User: The target is a bacterial ArsR family transcriptional regulator.

Target sequence: MTDMITMISHLNAKMKFLRGVAERTRLNILLTLREGEKTVNDITTLTGGTQSNISQHLACLKGCGIISRRQEGKYCYYALSGPHMLDFLNMLDVLMDEIGCDVACCGMNASLVPGEKDEQEA

Starting minibinder: SMSELLQLYYDTLEEMIAELEEMIAKLAKDDDPQSKAMWAILIYFLEQAKEDRAKAAEMMAESARERARSGGNN

Structure prediction before any mutation:
């Protein structure tokens, strides 16, 4: 009985986390934070988005508990919530290596694949 | 009750599966390496959720069989 309540709670927590990280812009934001905390301006510069759009994504990530915010003077600094988030981002690199073998054979070289040039020639 | 909790667990898994399928479809459009890695992670969670749903369904079916045996003994 207690285990079932715990299982439901874990499912809800997993989904909240996945909703937070499974979006391209939010993943890019998190990658900039691996090296340390940053302001919205720093994150915007590094990711190439707009400050309004980046601020919306930061609010989402903070609401999911994935990042934290601290204020120092007139600047707000964002950081990964803890070492487990860093471990997750490093896991993505490991998965890229595992996936990359299949992708390199079929699609990782999409910019170099003759099909794009052939389509333009046809 | 335990039966109600098991049903809630099953229903939660069904919602999770549907949501994961939506996220997977949306993310499949992105070609960057990090999105591909995240896609693989989502597939892993989807497969785990489907397996857990099957286990929950078997537990529900077993519970129903036990109630039928108890009722049949009356």
């Amino acid at each position: 009985m207690t285990d079932m309540i715990t299982m439901i709670s874990h499912l809800n927590a997993k989904m909240k986390f996945l909703r937070g990280v499974a979006e391209r812009t939010r993943l890019n934001i998190l990658l900039t934070l691996r090296e340390g905390e940053k302001t919205v301006n720093d994150i915007t510069t590094l990711t190439g988005g707009t400050q309004s759009n980046i601020s919306q994504h930061l609010a989402c990530l903070k609401g999911c508990g994935i990042i934290s915010r601290r204020q120092e003077g007139k600047y707000c600094y964002y950081a990964l919530s803890g070492p487990h988030m860093l471990d997750f981002l490093n896991m993505l690199d490991v998965l890229m290596d595992e996936i990359g073998c299949d992708v390199a054979c079929c699609g990782m070289n999409a910019s170099l694949v003759p099909g794009e040039k052939d389509e333009q020639e046809a | 009750s335990m039966s109600e909790l098991l049903q809630l667990y099953y229903d939660t898994l069904e919602e999770m599966i549907a949501e994961l399928e939506e996220m997977i479809a949306k993310l499949a459009k992105d070609d960057d390496p990090q999105s591909k890695a995240m896609w693989a992670i989502l597939i892993y969670f989807l497969e785990q959720a489907k397996e857990d749903r099957a286990k929950a369904a078997e537990m529900m079916a077993e519970s129903a069989r036990e109630r039928a045996r108890s009722g049949g003994n009356n």

All structures and binding outcomes here come from a model, not from measurement. What does p.Gln34Trp/p.Leu42Met do to the binder?

Advisor: Predicted binding is reduced. In the binder's second helix, Gln34 touches target Leu31 and hydrogen-bonds to Asp93. Tryptophan trades these for target Ala22, Glu23, Arg24 and Leu27, while Met42 keeps target Leu18 but loses Ala22. Either mutation could be responsible.

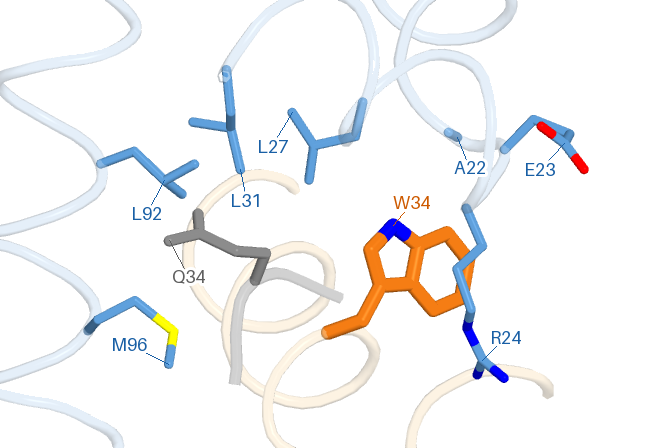
Mutation p.Gln34Trp, old side chain gray and new orange, with target residues including Arg24, Leu27 and Leu31 in blue. These views use one predicted model apiece and draw its polar contacts as dashes; some don't hold up in repeat predictions, and the text doesn't count them.

User: What about p.Asp32Pro/p.Leu42Ala?

Advisor: This mutant ranks far below the start. Proline loses the binder loop's contact through Asp32 with target Arg24, and alanine falls short of target Leu18 and Ala22. The binder shifts, and its Asp30 also loses a salt bridge to target Arg24.

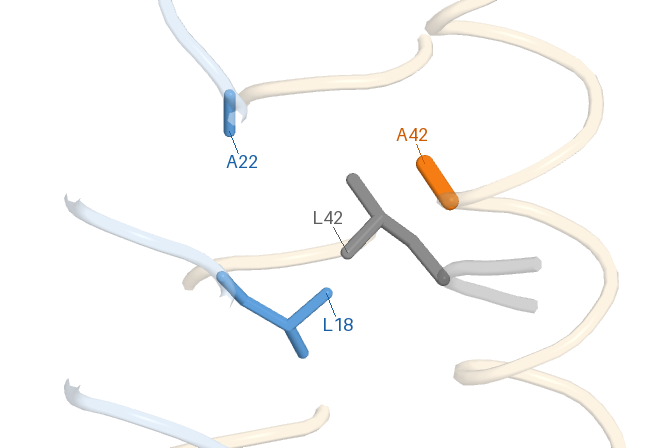
Mutation p.Leu42Ala beside target Leu18 and Ala22.

User: And p.Leu13Pro/p.Met59Ser?

Advisor: The modelled interface deteriorates sharply, leaving no reliable placement for the binder. Its Leu13 originally rests against target Leu11, whereas Met59 only grazes target Met4. Proline probably disrupts the first helix, though its effect is not isolated.

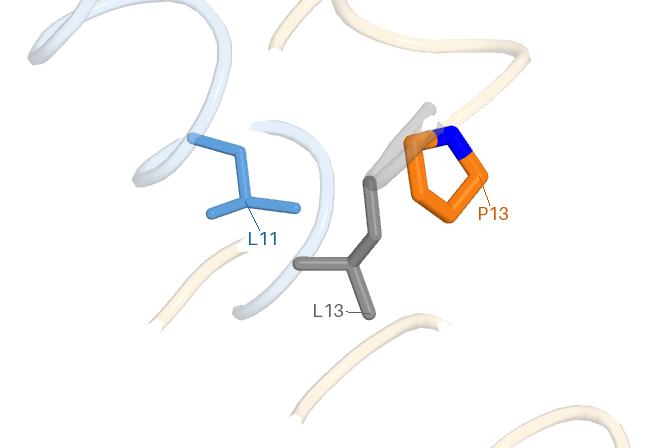
Mutation p.Leu13Pro near target Leu11, overlaid on the earlier pose.

User: How does p.Tyr9Glu fare?

Advisor: It ranks lower. Binder Tyr9 spans Met4, Met7, Ile8 and Leu11 on a target helix, and glutamate retains only Met7 and Ile8. A smaller, charged side chain likely covers this hydrophobic surface poorly.

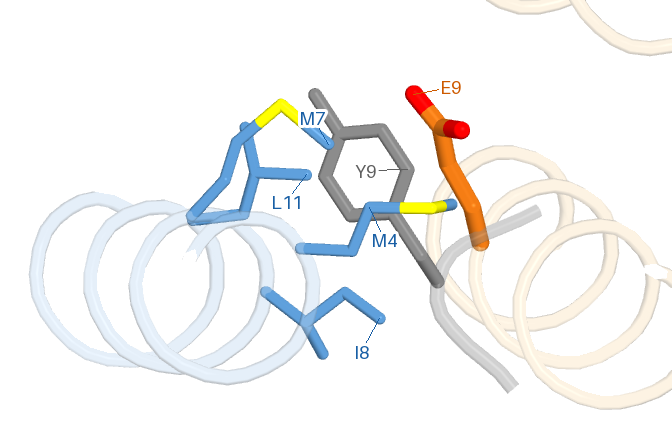
Mutation p.Tyr9Glu against target Met4, Met7, Ile8 and Leu11.

User: What happens with p.Ser35Trp?

Advisor: Predicted binding is reduced. Ser35, early in the binder's second helix, just brushes target Arg24 and Leu27. Tryptophan reaches target Ala22, Glu23 and Arg24, but the binder moves and its Leu42 leaves Ala22. The rigid ring may be too bulky here.

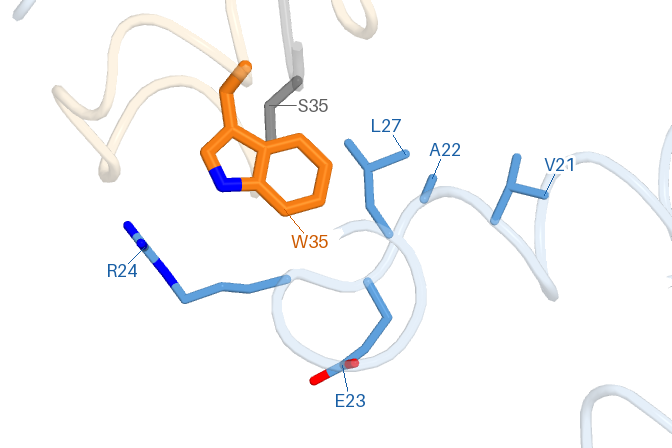
Mutation p.Ser35Trp near target Ala22, Glu23 and Arg24.

User: And with p.Pro33Arg?

Advisor: Predicted binding is essentially unchanged, so the starting design stays. Arginine keeps proline's contact with target Met96, adding a salt bridge to Asp97 and a hydrogen bond to the Asp93 backbone. The cost of desolvating and ordering arginine may offset these gains.

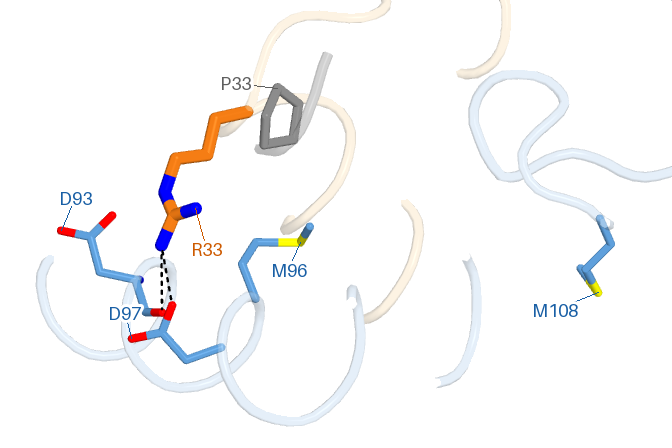
Mutation p.Pro33Arg with target Asp93, Met96 and Asp97.

User: What does p.Tyr9Ile/p.Ala37Tyr do?

Advisor: It ranks much lower. Binder Ile9 no longer reaches target Leu11. Tyr37 keeps alanine's target partners, Leu92 and Met96, and adds Leu31 and a hydrogen bond to Asp93. However, the binder shifts, and its Leu5, Met16 and Leu20 lose hydrophobic contacts, which may outweigh the additions.

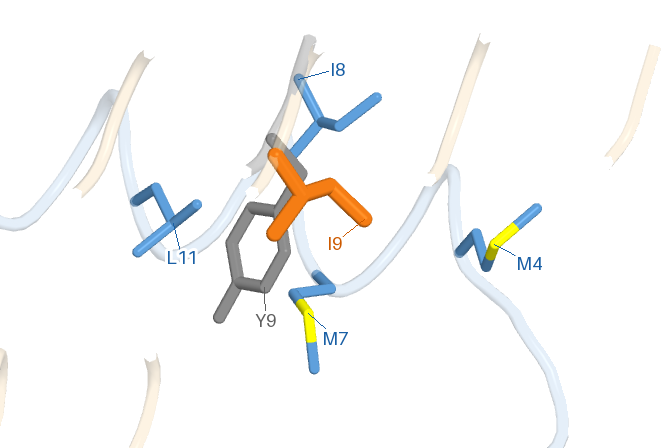
Mutation p.Tyr9Ile near target Met4, Met7, Ile8 and Leu11, with the old binder overlaid on the new pose.

User: How about p.Thr12Asn/p.Ser35Phe?

Advisor: The modelled interface deteriorates. Binder Thr12 sits against target Leu11, which the more polar asparagine only skims. Phe35 presses on target Arg24 and Leu27 more fully than serine. Looser packing at 12 or aromatic bulk at 35 could explain the decline.

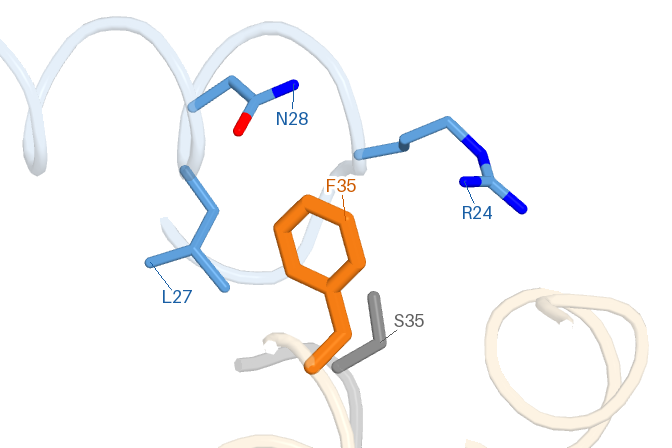
Mutation p.Ser35Phe beside target Arg24, Leu27 and Asn28.

User: And p.Leu27Phe/p.Ile41Arg?

Advisor: Predicted binding is greatly reduced, and the model cannot settle on a bound arrangement. Binder Leu27 originally has only marginal contact with target Ala22, while Ile41 lies against target Phe88 and Leu95. Burying a charge there is a plausible cause, although phenylalanine may contribute.

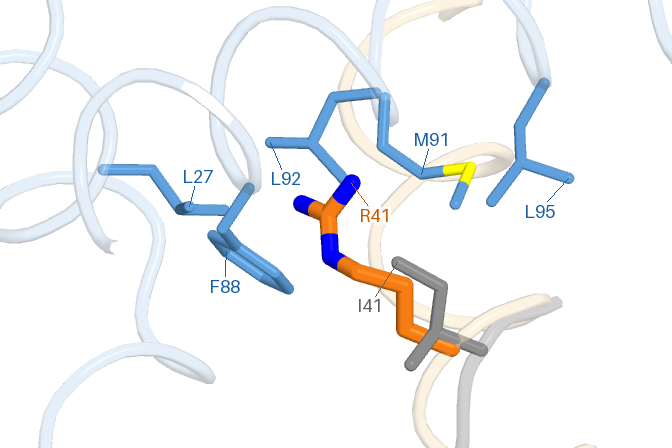
Mutation p.Ile41Arg near target Phe88, Leu92 and Leu95, overlaid on the earlier pose.

User: What about p.Ser35Met?

Advisor: Predicted binding is improved, making this the best design so far. Where serine hardly reaches the target, methionine lies along its Glu23 and Arg24. Binder Ala37 also gains target Leu95, and Met38 gains target Leu92. A flexible chain seems to fill this space more comfortably than a ring.

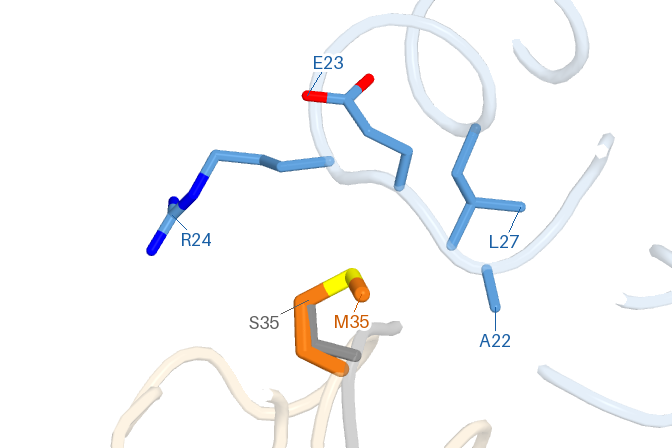
Mutation p.Ser35Met with target Ala22, Glu23, Arg24 and Leu27.

User: With Met35 carried forward, what does p.Leu13Arg do?

Advisor: The mutant ranks far lower, with no dependable docking position. Arginine puts a charge where binder Leu13 meets target Leu11. Together with the proline mutant, this suggests the position needs a hydrophobic residue that suits a helix.

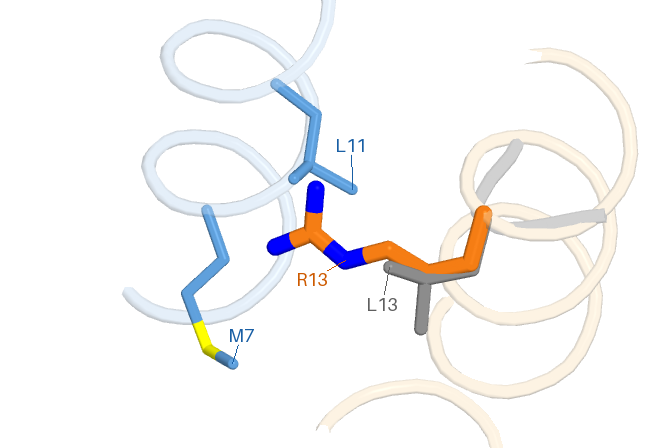
Mutation p.Leu13Arg near target Met7 and Leu11, overlaid on the earlier pose.

User: How does p.Pro33Arg/p.Met38Ile fare?

Advisor: The modelled interface improves, and this becomes the best design so far. Binder Arg33 keeps target Met96 and adds salt bridges to Asp93 and Asp97. Ile38 retains target Val21, Ala22, Phe88 and Leu92 but gives up Leu27, which binder Met35 now reaches. Arginine alone makes little difference on the starting design, so the gain may come from isoleucine or from the combination with Met35.

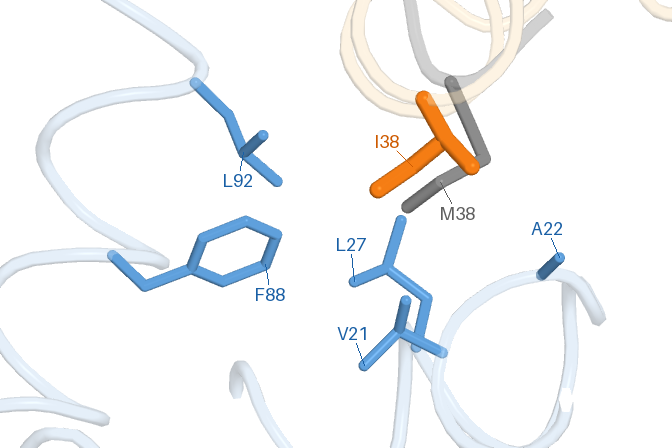
Mutation p.Met38Ile among target Val21, Ala22, Leu27, Phe88 and Leu92.

User: Keeping those as well, what about p.Leu8Gln/p.Glu21Lys?

Advisor: Predicted binding is sharply reduced, and the binder's placement becomes uncertain. Its Leu8 normally meets target Ile8, while Glu21 has no consistent target partner. Losing that hydrophobic pairing seems the likelier cause, but the charge reversal is not tested separately.

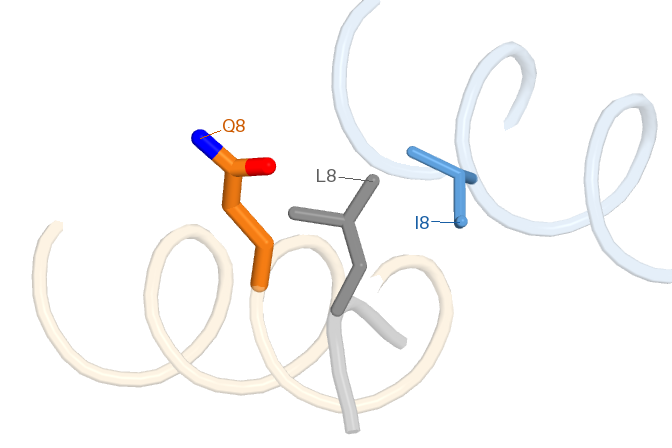
Mutation p.Leu8Gln beside target Ile8, overlaid on the earlier pose.

User: And p.Ile43Thr/p.Ala54Lys?

Advisor: It ranks about level with the best design so far and is not kept. Threonine loses only binder Ile43's glancing contact with target Val113 and Pro114. Position 54 has no lasting target contact before or after.

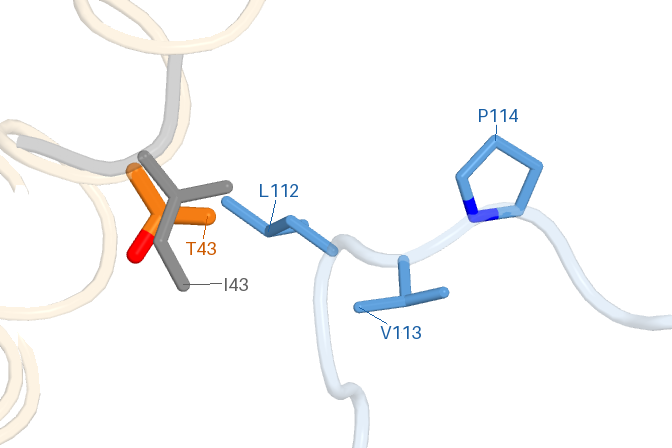
Mutation p.Ile43Thr near target Leu112, Val113 and Pro114.

User: What does p.Ala54Lys do alone?

Advisor: Predicted binding is about unchanged, and alanine stays. Neither side chain engages the target from this part of the second helix. Binder Asp32 loses touch with target Arg24, at no evident cost.

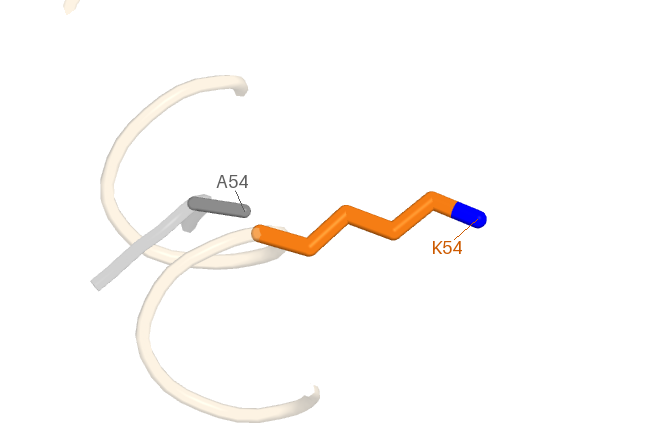
Mutation p.Ala54Lys, with no target residue close enough to draw.

User: What about p.Met35Tyr/p.Ile43Trp?

Advisor: The modelled interface deteriorates markedly. Binder Tyr35 hydrogen-bonds to target Asn28 and the Arg24 backbone, but abandons methionine's contacts with Ala22 and Glu23. Binder Ile38 loses target Val21, and Trp43 finds no stable partner. This fits the pattern for rings at 35, though tryptophan may share the blame.

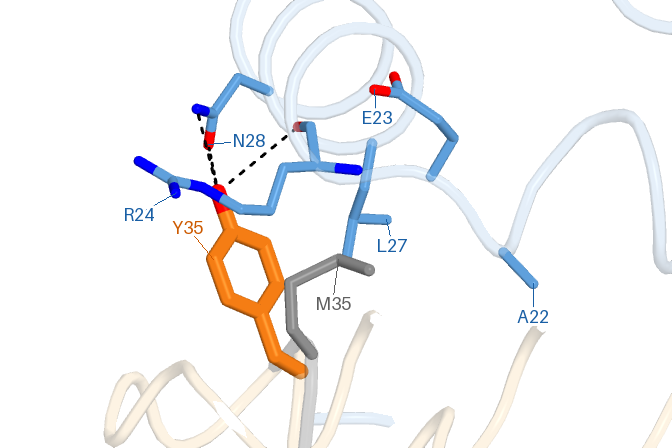
Mutation p.Met35Tyr with target Ala22, Glu23, Arg24 and Asn28.

User: And p.Ala54Lys/p.Ser63His?

Advisor: The ranking is much the same, and neither mutation is kept. Both binder positions lie late in the second helix, without persistent target contact in either form.

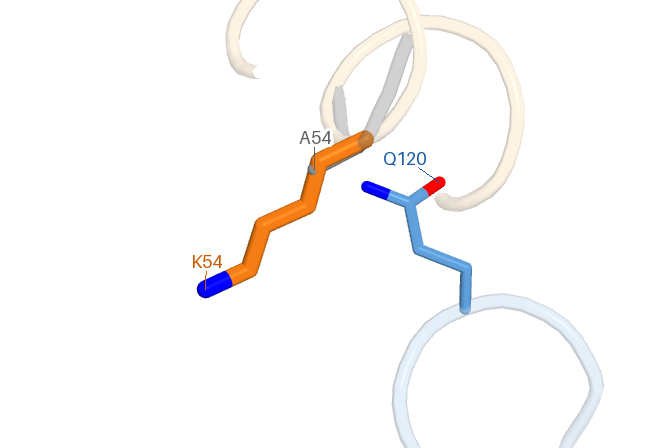
Mutation p.Ala54Lys and target Gln120, with the old binder overlaid on the new pose.

User: How does p.Leu8Arg/p.Gln34Ile fare?

Advisor: It ranks lower. Binder Arg8 only grazes target Ile8, which leucine covers. Ile34 exchanges the hydrogen bond to target Asp93 for contact with Leu27 and Leu92, while binder Ala37 loses that same Leu92. Either mutation could account for the drop.

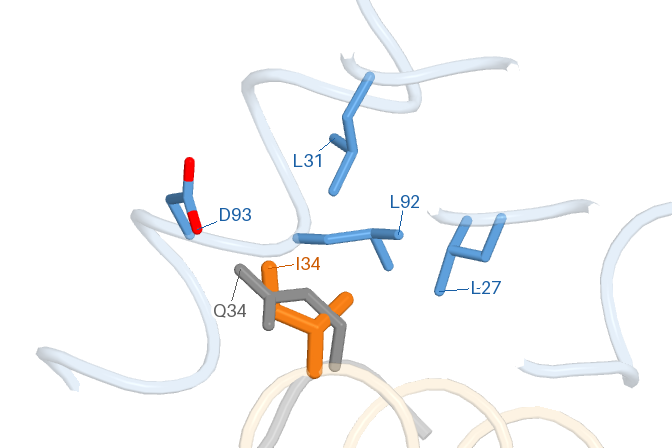
Mutation p.Gln34Ile near target Leu27, Leu31, Leu92 and Asp93.

User: Which design is best overall?

Advisor: The one carrying p.Pro33Arg/p.Ser35Met/p.Met38Ile. It ranks far higher than the start, and its interface is predicted with confidence.

Its sequence: SMSELLQLYYDTLEEMIAELEEMIAKLAKDDDRQMKAIWAILIYFLEQAKEDRAKAAEMMAESARERARSGGNN

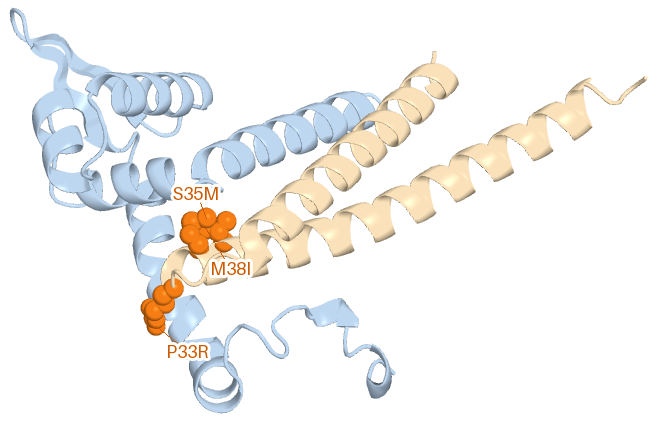
The whole final complex, target pale blue and binder pale orange, with side chains that differ from the start as orange spheres.

User: What does this target want from a binder?

Advisor: The predictions favor two helices with hydrophobic faces. On the first, binder Leu8, Tyr9, Thr12, Leu13 and Met16 cover the target helix from Met4 to Met15, with the clearest support for tyrosine at 9 and leucine at 13. On the second, a small Ala37 and aliphatic Ile38, Ile41 and Leu42 meet target Leu18, Val21, Phe88, Leu92 and Leu95, though the evidence there comes from paired mutations.

Around that core, they favor flexible methionine at binder position 35 and polar partners for target charges: binder Asp30 for Arg24, and Gln34 for Asp93. Binder Arg33 pairs with target Asp93 and Asp97, but shows a gain only alongside Met35 and Ile38.

They disfavor charged or strongly polar replacements in the hydrophobic faces, proline within the first helix, and aromatic rings at 35. The mutations at binder positions 54 and 63 offer little, and added contacts alone do not ensure better predicted binding, especially when existing packing is lost.